Biochemist: The target is a BED-type domain-containing protein from an arthropod, possibly just one domain of it: MGRKKKKLSKPWCWYCNREFDDEQILIQHQKAKHFKCSICHKKLFTGPGLAIHCMQVHKETIDKVPHALPHRNSIDIEIYGIEGIPEQDLIQHEKQGSYNGNSDGNPHNTDSRTDKMAINY

The starting binder is a nanobody, numbered sequentially along its chain: QVQLVETGGGLVQPGGSLRLSCTASGFTFSSSIMTWYRQAPGKQRELVAVIMSRLDLTNYTDSVRGRFTISRDNTKNMVYLQMNSLKPEDTAVYYCNVFRSSSWGQGTQVTVSS

Structure prediction before any mutation:
């Protein structure tokens, strides 16, 4: 982690592209919007945590993070605030500046479920 | 090939403590979510504890919260389960695993008897 451009951007949610004033607010957004169990309303810390909870407590399999963009809904990737975001998505977010506009490059593309670069294992 | 070796089980009296260890190989340990499960006689295997690969986030099943502590050592590819205030209902074979793996080790027997 040494790139100044990452520190100049507002914290943002990989799952839905919303920006926040600080990382703690982002983390609370993720817990409430993306990592809340629909059965018992418990808020988990990550997508894998939600998946583990649902299977073990409710015997329910989930395979998508709720309320996430279709190409950013993998339940297997560990995202906590800005930590764990795939590097190509960090670069693309910084190129766009904010939500503003059409950047060149590949903004619309790869299904993240099949992109091995999006998984940090 | 995921390989998991659990050690540290044994016979202990109620109120006692044990520390389980799990040595893992065949995958990138430092970026993997690690778990402990247990299986009591006649019951299904159940989740006990989870440790994330980042930020040292942990979670526990309610029956062990406050008594068990999961931890990891990424330099040794090891995950641990410190079990305190053991009760007879904690008697089970304990298994470690990595999230979503279908490969299992032999487990380590923990017996808590009065």
């Amino acid at each position: 982690m040494g790139r100044k451009k990452k520190k100049l951007s507002k914290p943002w949610c990989w799952y839905c592209n919303r920006e926040f004033d600080d990382e703690q607010i982002l983390i609370q957004h993720q817990k409430a919007k993306h990592f809340k169990c629909s059965i018992c309303h418990k808020k988990l810390f990550t997508g894998p945590g939600l998946a583990i909870h649902c299977m073990q407590v409710h015997k329910e399999t989930i395979d998508k993070v709720p309320h996430a963009l279709p190409h950013r809904n993998s339940i297997d990737i560990e995202i906590y605030g800005i930590e764990g975001i795939p590097e190509q998505d960090l670069i693309q977010h910084e190129k766009q500046g904010s939500y503003n506009g059409n950047s060149d490059g590949n903004p619309h593309n790869t299904d993240s479920r099949t992109d091995k670069m999006a998984i940090n294992y | 090939q995921v390989q998991l070796v659990e050690t540290g089980g044994g016979l202990v009296q109620p109120g006692g403590s044990l520390r389980l260890s799990c040595t893992a190989s065949g995958f990138t340990f430092s970026s993997s979510i690690m778990t402990w499960y247990r299986q009591a006689p006649g019951k299904q295997r159940e989740l006990v504890a989870v440790i994330m690969s980042r930020l040292d986030l942990t979670n526990y099943t309610d029956s062990v919260r406050g008594r068990f502590t999961i931890s990891r050592d990424n330099t040794k590819n090891m995950v641990y389960l410190q079990m305190n205030s053991l009760k007879p209902e904690d008697t089970a074979v304990y298994y470690c695993n990595v999230f979503r793996s279908s490969s299992w080790g032999q487990g380590t027997q923990v017996t808590v008897s009065s």

How does it sit?

Structural biologist: CDR2 meets a target loop, with binder residues 52 to 55 gathered around Glu78, Tyr80 and Gly84, and the binder's Leu57 against Phe45. The binder's Ile33, Leu47, Val50 and Phe99 cover the target's helical residues Pro48, Ile52 and Gln56. In CDR3, Arg100 forms a salt bridge with the target's Asp76. Every structure and binding outcome here comes from a prediction model's assessment of the interface, not from measurement.

Biochemist: Each round mutates the template, the best design so far. What does p.Ser53Ala in CDR2 do?

Structural biologist: It gives a better predicted binder and becomes the template. Serine's side chain hydrogen-bonds to the target's Glu78; alanine keeps only the backbone hydrogen bond, and the pose shifts. The hydroxyl seems dispensable, perhaps because its bond does not repay the cost of shedding water.

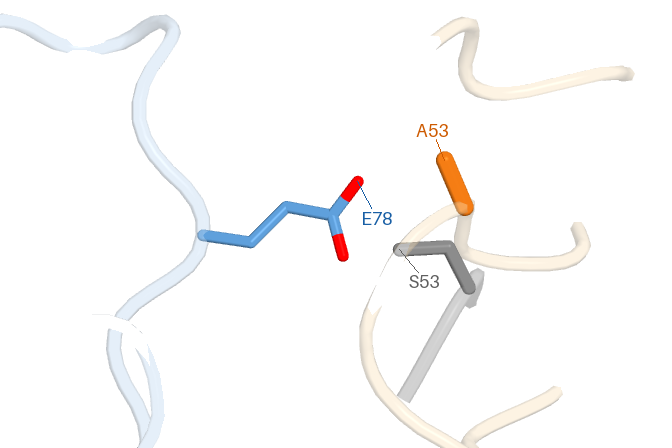
The mutation p.Ser53Ala beside the target's Glu78, with the old side chain gray, the new one orange and target residues blue. The close-ups each come from a single predicted structure, whose polar contacts are dashed; some don't hold up in repeat predictions, and the text doesn't count them.

Biochemist: And p.Arg54Tyr, next door?

Structural biologist: The score is essentially unchanged, so the template stays. Tyrosine, like arginine, lies against the target's Glu78 and makes the backbone hydrogen bond to it. A positive charge appears unnecessary for that.

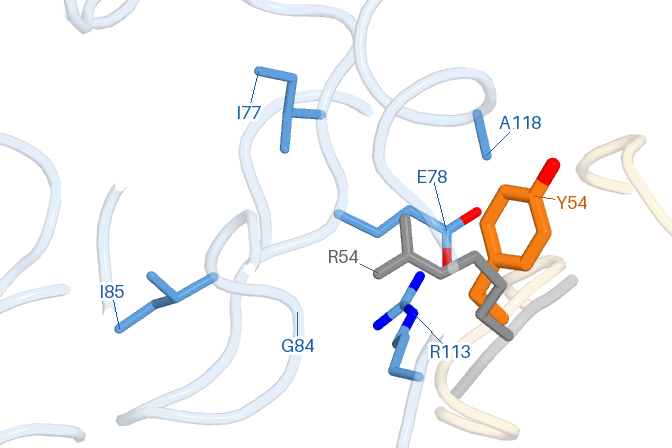
The mutation p.Arg54Tyr, with target residues including Glu78 and Gly84.

Biochemist: What about p.Ala53Asn?

Structural biologist: It is far inferior by the score. Alanine has its backbone bond to the target's Glu78, whereas the asparagine variant cannot be placed reliably. A polar amide may be hard to accommodate here.

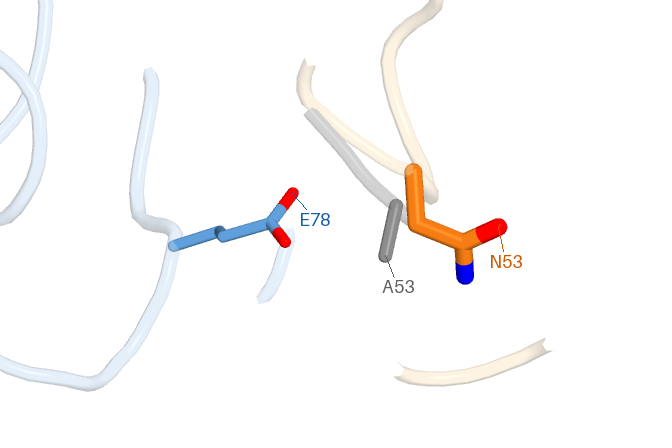
The mutation p.Ala53Asn near the target's Glu78.

Biochemist: How does p.Arg100Ile fare in CDR3?

Structural biologist: The result is a much poorer predicted binder, with no dependable pose. Arginine rests against the target's Asp76 and pairs with its charge. Isoleucine cannot form that salt bridge, which is probably an important anchor.

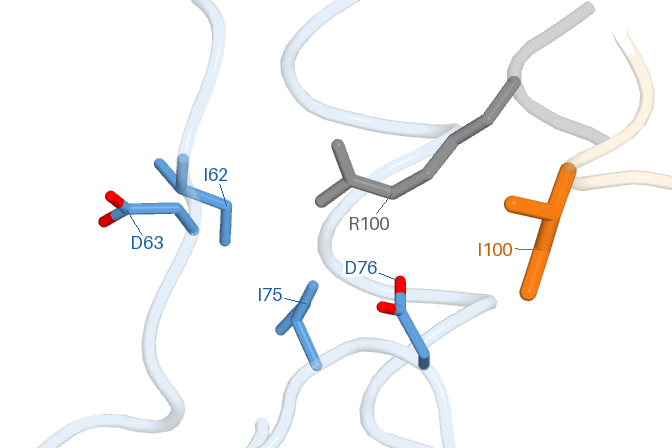
The mutation p.Arg100Ile, with target residues including Ile75 and Asp76.

Biochemist: Suppose p.Met52Lys and p.Leu55Tyr come together in CDR2.

Structural biologist: The pair is far inferior by the score, and its placement is uncertain. In the template, Met52 touches the target's Pro48 and Glu78, while Leu55 contacts Glu78 and Glu83, with a backbone bond to the former. A buried charge or a bulky ring could disturb this, but the effects cannot be separated.

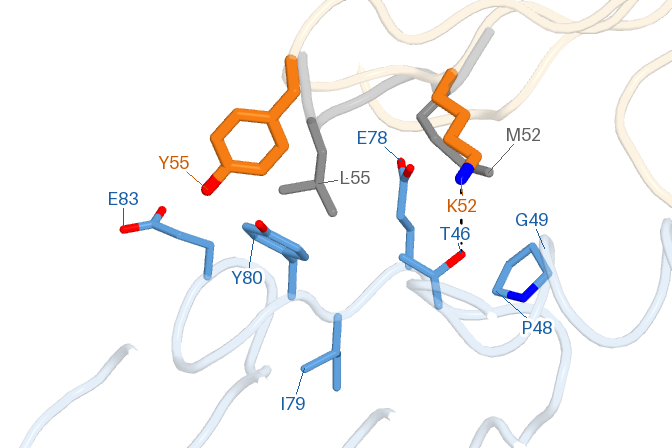
The mutations p.Met52Lys and p.Leu55Tyr, with target residues including Pro48, Glu78 and Glu83.

Biochemist: And p.Ile33Arg in CDR1 with p.Asn59Asp in CDR2?

Structural biologist: Again a much poorer predicted binder, lacking a convincing pose. The binder's Ile33 sits against the target's Pro48 and Glu78, while Asn59 has no lasting contact. Arginine may suit the proline's nonpolar ring badly, though the aspartate could also be responsible.

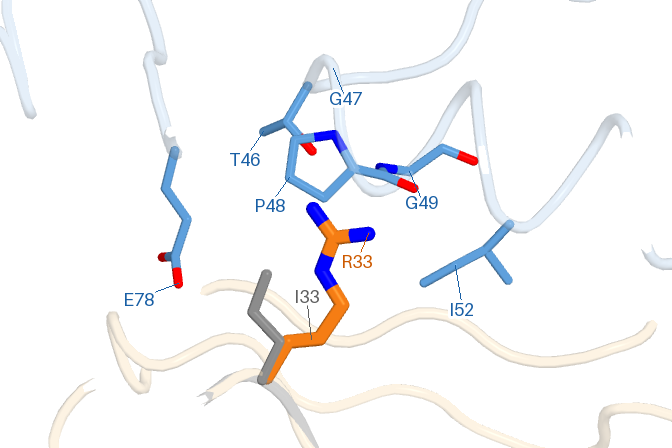
The mutation p.Ile33Arg, with target residues including Pro48 and Glu78.

Biochemist: What happens with p.Ala53His?

Structural biologist: By the score it is far inferior. Alanine's backbone bond to the target's Glu78 gives way to an uncertain pose. Together with serine and asparagine, this suggests that polar side chains suit the position poorly.

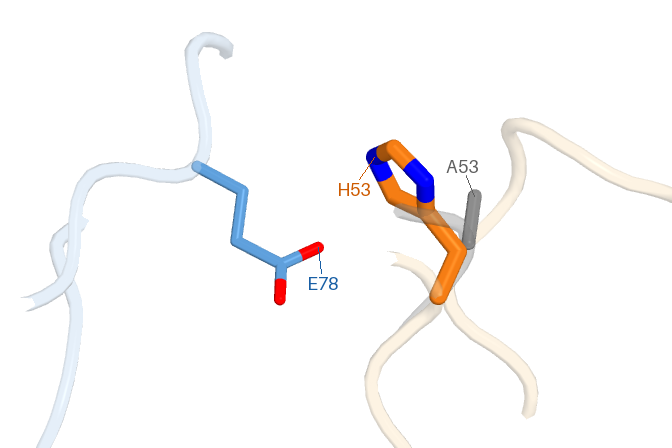
The mutation p.Ala53His beside the target's Glu78.

Biochemist: Is p.Val50Ile, also in CDR2, any different from the template?

Structural biologist: It is a poorer predicted binder. Both side chains rest on the target's Ile52, so the contacts offer no explanation. Possibly the fit is already snug without the extra carbon.

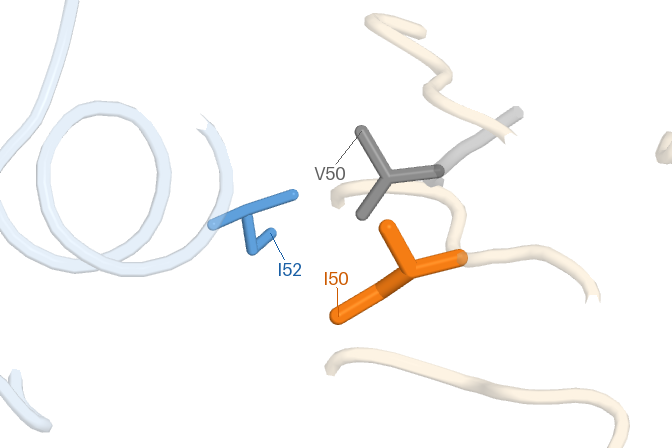
The mutation p.Val50Ile next to the target's Ile52.

Biochemist: What of p.Asp56Gly, further along that loop?

Structural biologist: That is inferior by the score, although neither residue holds a contact with the target. Glycine might loosen CDR2, but that is conjecture.

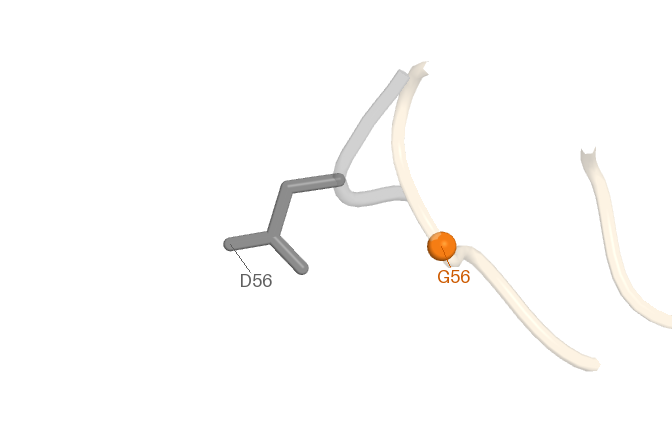
The mutation p.Asp56Gly, with no target residue close enough to draw.

Biochemist: And p.Asn59His?

Structural biologist: It is level with the template by the score and is not kept. Histidine reaches the target's Ile52, which asparagine does not. As the pose shifts, the binder's Arg100 picks up the target's Ile75, but its Leu47 loses Ile52, so the changes may cancel.

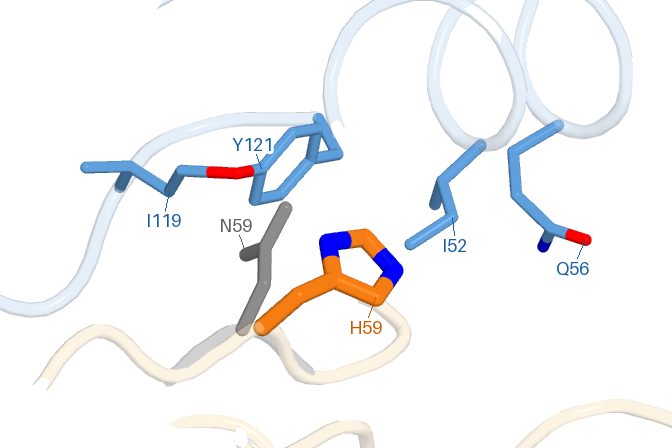
The mutation p.Asn59His, with target residues including Ile52 and Gln56.

Biochemist: How do p.Ala53Ile and p.Leu55Ser do together?

Structural biologist: They make a much better predicted binder, and both enter the template. Ile53 keeps the backbone bond to the target's Glu78 and adds packing against it, while Ser55 gives up leucine's contacts with Glu78 and Glu83. The binder's Ile33 leaves Glu78, but Arg54 now lies on the target's Tyr80 and forms a salt bridge with Glu83. Serine may make room for its neighbours, though this round cannot divide the credit. Bulk alone apparently is no obstacle at 53.

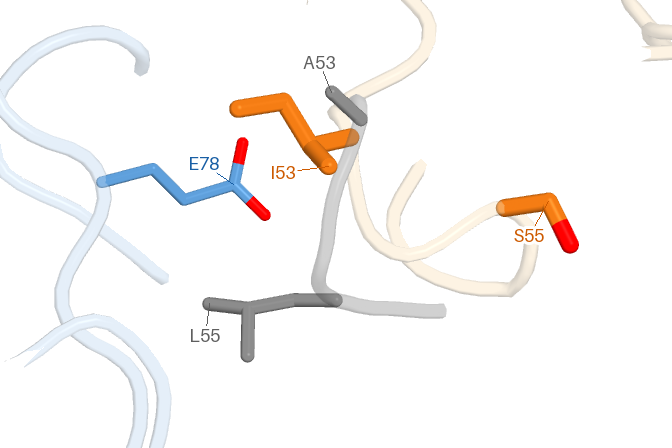
The mutations p.Ala53Ile and p.Leu55Ser near the target's Glu78.

Biochemist: What does p.Asp56Val do to that template?

Structural biologist: It is far inferior by the score, and again the contacts are silent, since neither residue engages the target steadily. With glycine also unfavorable, I suspect aspartate supports the loop's shape.

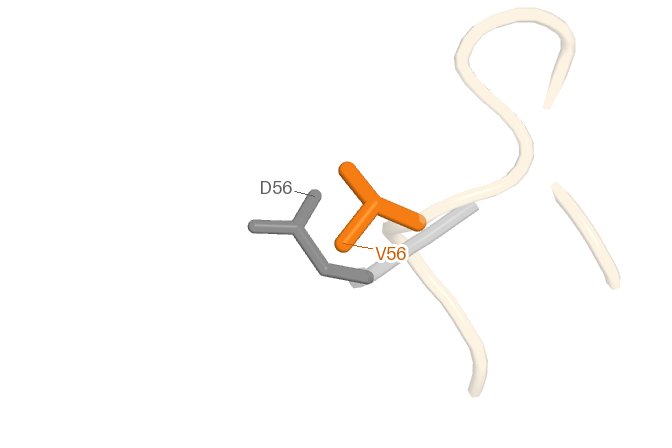
The mutation p.Asp56Val, with no target residue within drawing range.

Biochemist: And p.Arg54Leu?

Structural biologist: A much poorer predicted binder results. Leucine keeps the backbone bond and touches the target's Glu78, Tyr80 and Glu83, but cannot form arginine's salt bridge. The pose moves: the binder's Ile33 and Ser55 gain contact with Glu78, while Ile53 stops packing on it and Leu57 leaves Tyr80. Leucine seems a poor match for this acidic patch.

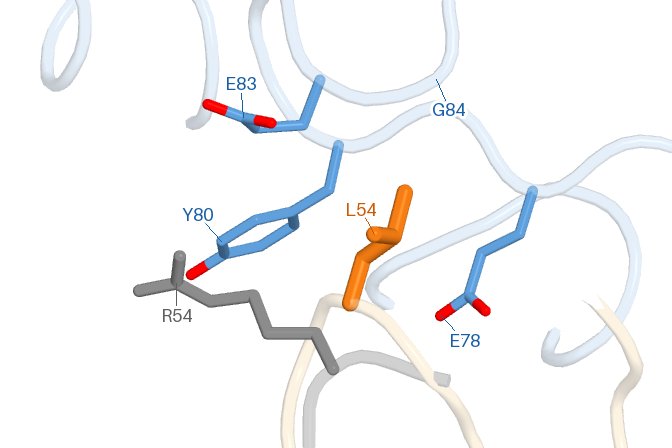
The mutation p.Arg54Leu, with the target's Glu78, Tyr80, Glu83 and Gly84.

Biochemist: What about p.Arg54Lys, which keeps the charge?

Structural biologist: It too is far inferior by the score. The backbone bond to the target's Glu78 and the contact with Tyr80 survive, but the salt bridge to Glu83 does not. Charge alone seems insufficient; arginine's reach or flat end group may matter.

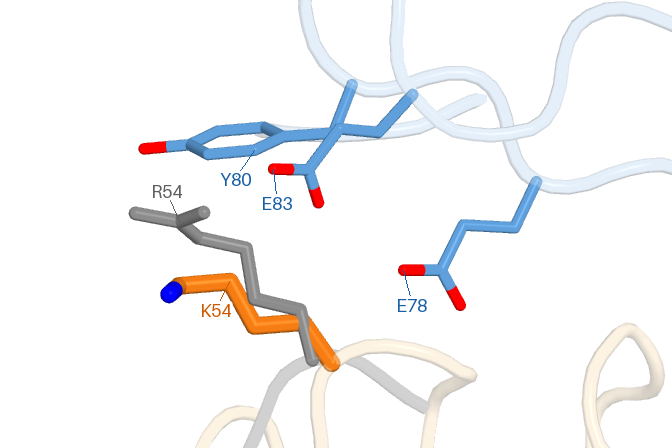
The mutation p.Arg54Lys, with the target's Glu78, Tyr80 and Glu83.

Biochemist: And p.Arg54Glu combined with p.Arg100Leu?

Structural biologist: That is a much poorer predicted binder, with no trustworthy pose. The mutations remove the arginines that pair with the target's Glu83 and Asp76, and put an acid where it could be repelled. Either might suffice to explain the drop.

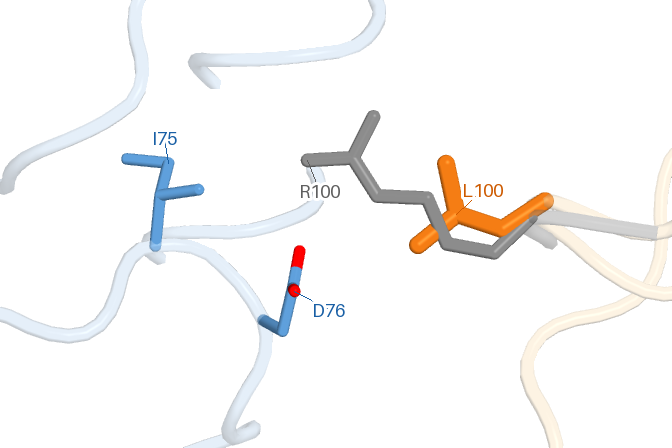
The mutation p.Arg100Leu, with the target's Ile75 and Asp76.

Biochemist: How does p.Asn59Phe turn out?

Structural biologist: It is superior by the score and joins the template. Asparagine only grazes the target's Lys42 and Leu44, whereas phenylalanine settles against Ile52 and Gln56. The pose adjusts, bringing the binder's Met52 onto the target's Pro48 and ending a like-charge approach between the binder's Arg65 and the target's Lys42. A nonpolar ring probably covers this helix better than histidine does.

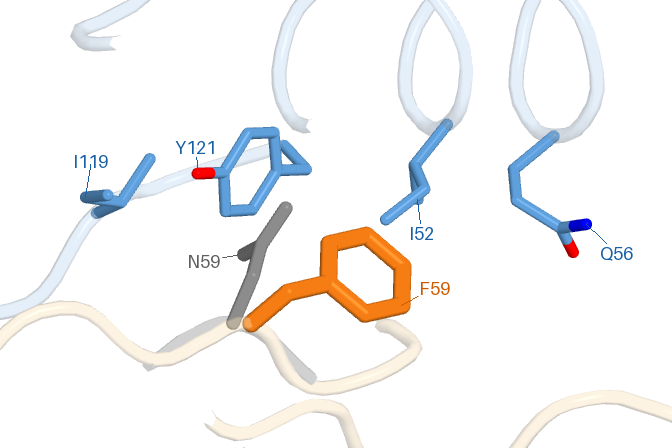
The mutation p.Asn59Phe, with target residues including Ile52 and Gln56.

Biochemist: What about p.Ser31Arg in CDR1 alongside p.Arg54Tyr?

Structural biologist: The score is about the same, so neither is adopted. Position 31 makes no persistent contact either way. Tyr54 loses the salt bridge and the target's Tyr80, but keeps the backbone bond and lies against Glu78, Glu83 and Gly84. In the shifted pose, the binder's Ser55 hydrogen-bonds to Glu78 and touches Tyr80, perhaps offsetting the packing that Ile53 and Leu57 lose there. So the salt bridge appears replaceable, at least in this combination.

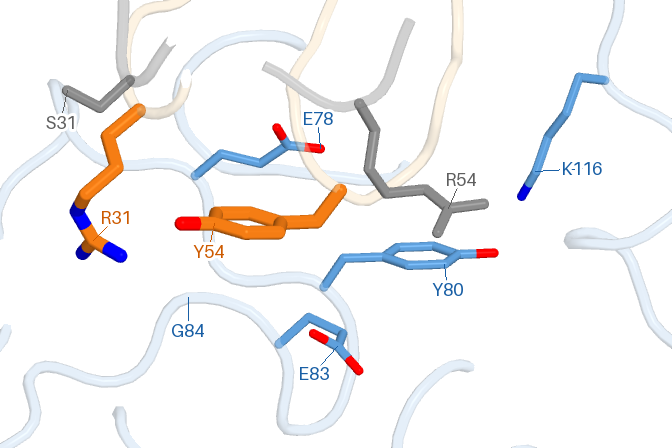
The mutations p.Ser31Arg and p.Arg54Tyr, with target residues including Glu78, Tyr80 and Glu83.

Biochemist: And p.Phe59Val?

Structural biologist: Valine makes a poorer predicted binder. The pose shifts, and phenylalanine's contacts with the target's Ile52 and Gln56 vanish without replacement. Being hydrophobic is apparently not enough without the length to reach the helix.

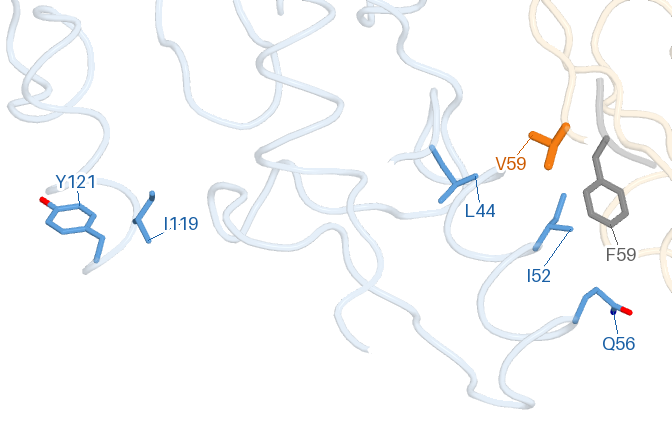
The mutation p.Phe59Val, with target residues including Ile52 and Gln56.

Biochemist: What does p.Ser55Leu do?

Structural biologist: Restoring leucine is far inferior by the score. Unlike serine, it presses against the target's Glu78 and Glu83, and in the altered pose the binder's Ile33 and Phe99 also gain contacts. But Ile53 loses both its backbone bond and its packing with Glu78, and Met52 leaves the target's Pro48. This isolates serine's value alongside Ile53: leucine probably competes with that neighbour for Glu78.

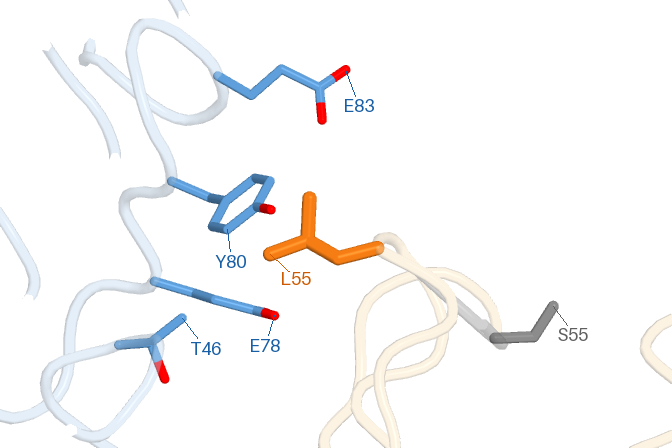
The mutation p.Ser55Leu, with target residues including Glu78 and Glu83.

Biochemist: Which design comes out best overall?

Structural biologist: The one carrying p.Ser53Ile, p.Leu55Ser and p.Asn59Phe relative to the start. It is a much better predicted binder than the starting design, with a confidently modelled interface. Its sequence is: QVQLVETGGGLVQPGGSLRLSCTASGFTFSSSIMTWYRQAPGKQRELVAVIMIRSDLTFYTDSVRGRFTISRDNTKNMVYLQMNSLKPEDTAVYYCNVFRSSSWGQGTQVTVSS

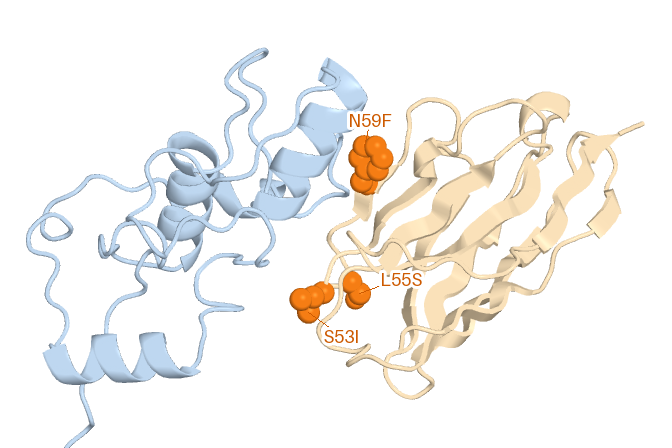
The whole final complex, with the target pale blue, the binder pale orange and side chains that differ from the start as orange spheres.

Biochemist: So what does this target want from a binder?

Structural biologist: The predictions favor nonpolar cover for its helix and carefully placed partners for its acidic loop residues. The binder's Ile33, Met52 and Phe99 cover the target's Pro48; Val50, Phe59 and Phe99 meet its Ile52; Leu47 and Phe59 meet its Gln56; and Leu57 rests on its Phe45 and Tyr80. Position 59 does best with a large nonpolar ring, and 50 prefers valine to isoleucine.

At the target's Glu78, they favor backbone hydrogen bonds from binder positions 53 and 54, with isoleucine at 53 paired with a small serine at 55. Position 54 suits arginine, which reaches the target's Glu83, or tyrosine, perhaps because both offer a long side chain with a flat, hydrogen-bonding end. The binder's Arg100 is best kept for the target's Asp76, and its Asp56 is worth keeping despite having no steady contact.

They disfavor asparagine or histidine at 53, leucine or lysine at 54, leucine at 55 alongside Ile53, glycine or valine at 56, and an aliphatic replacement at 100. New charges at 33 and 52 also look risky, though each appears only with another mutation.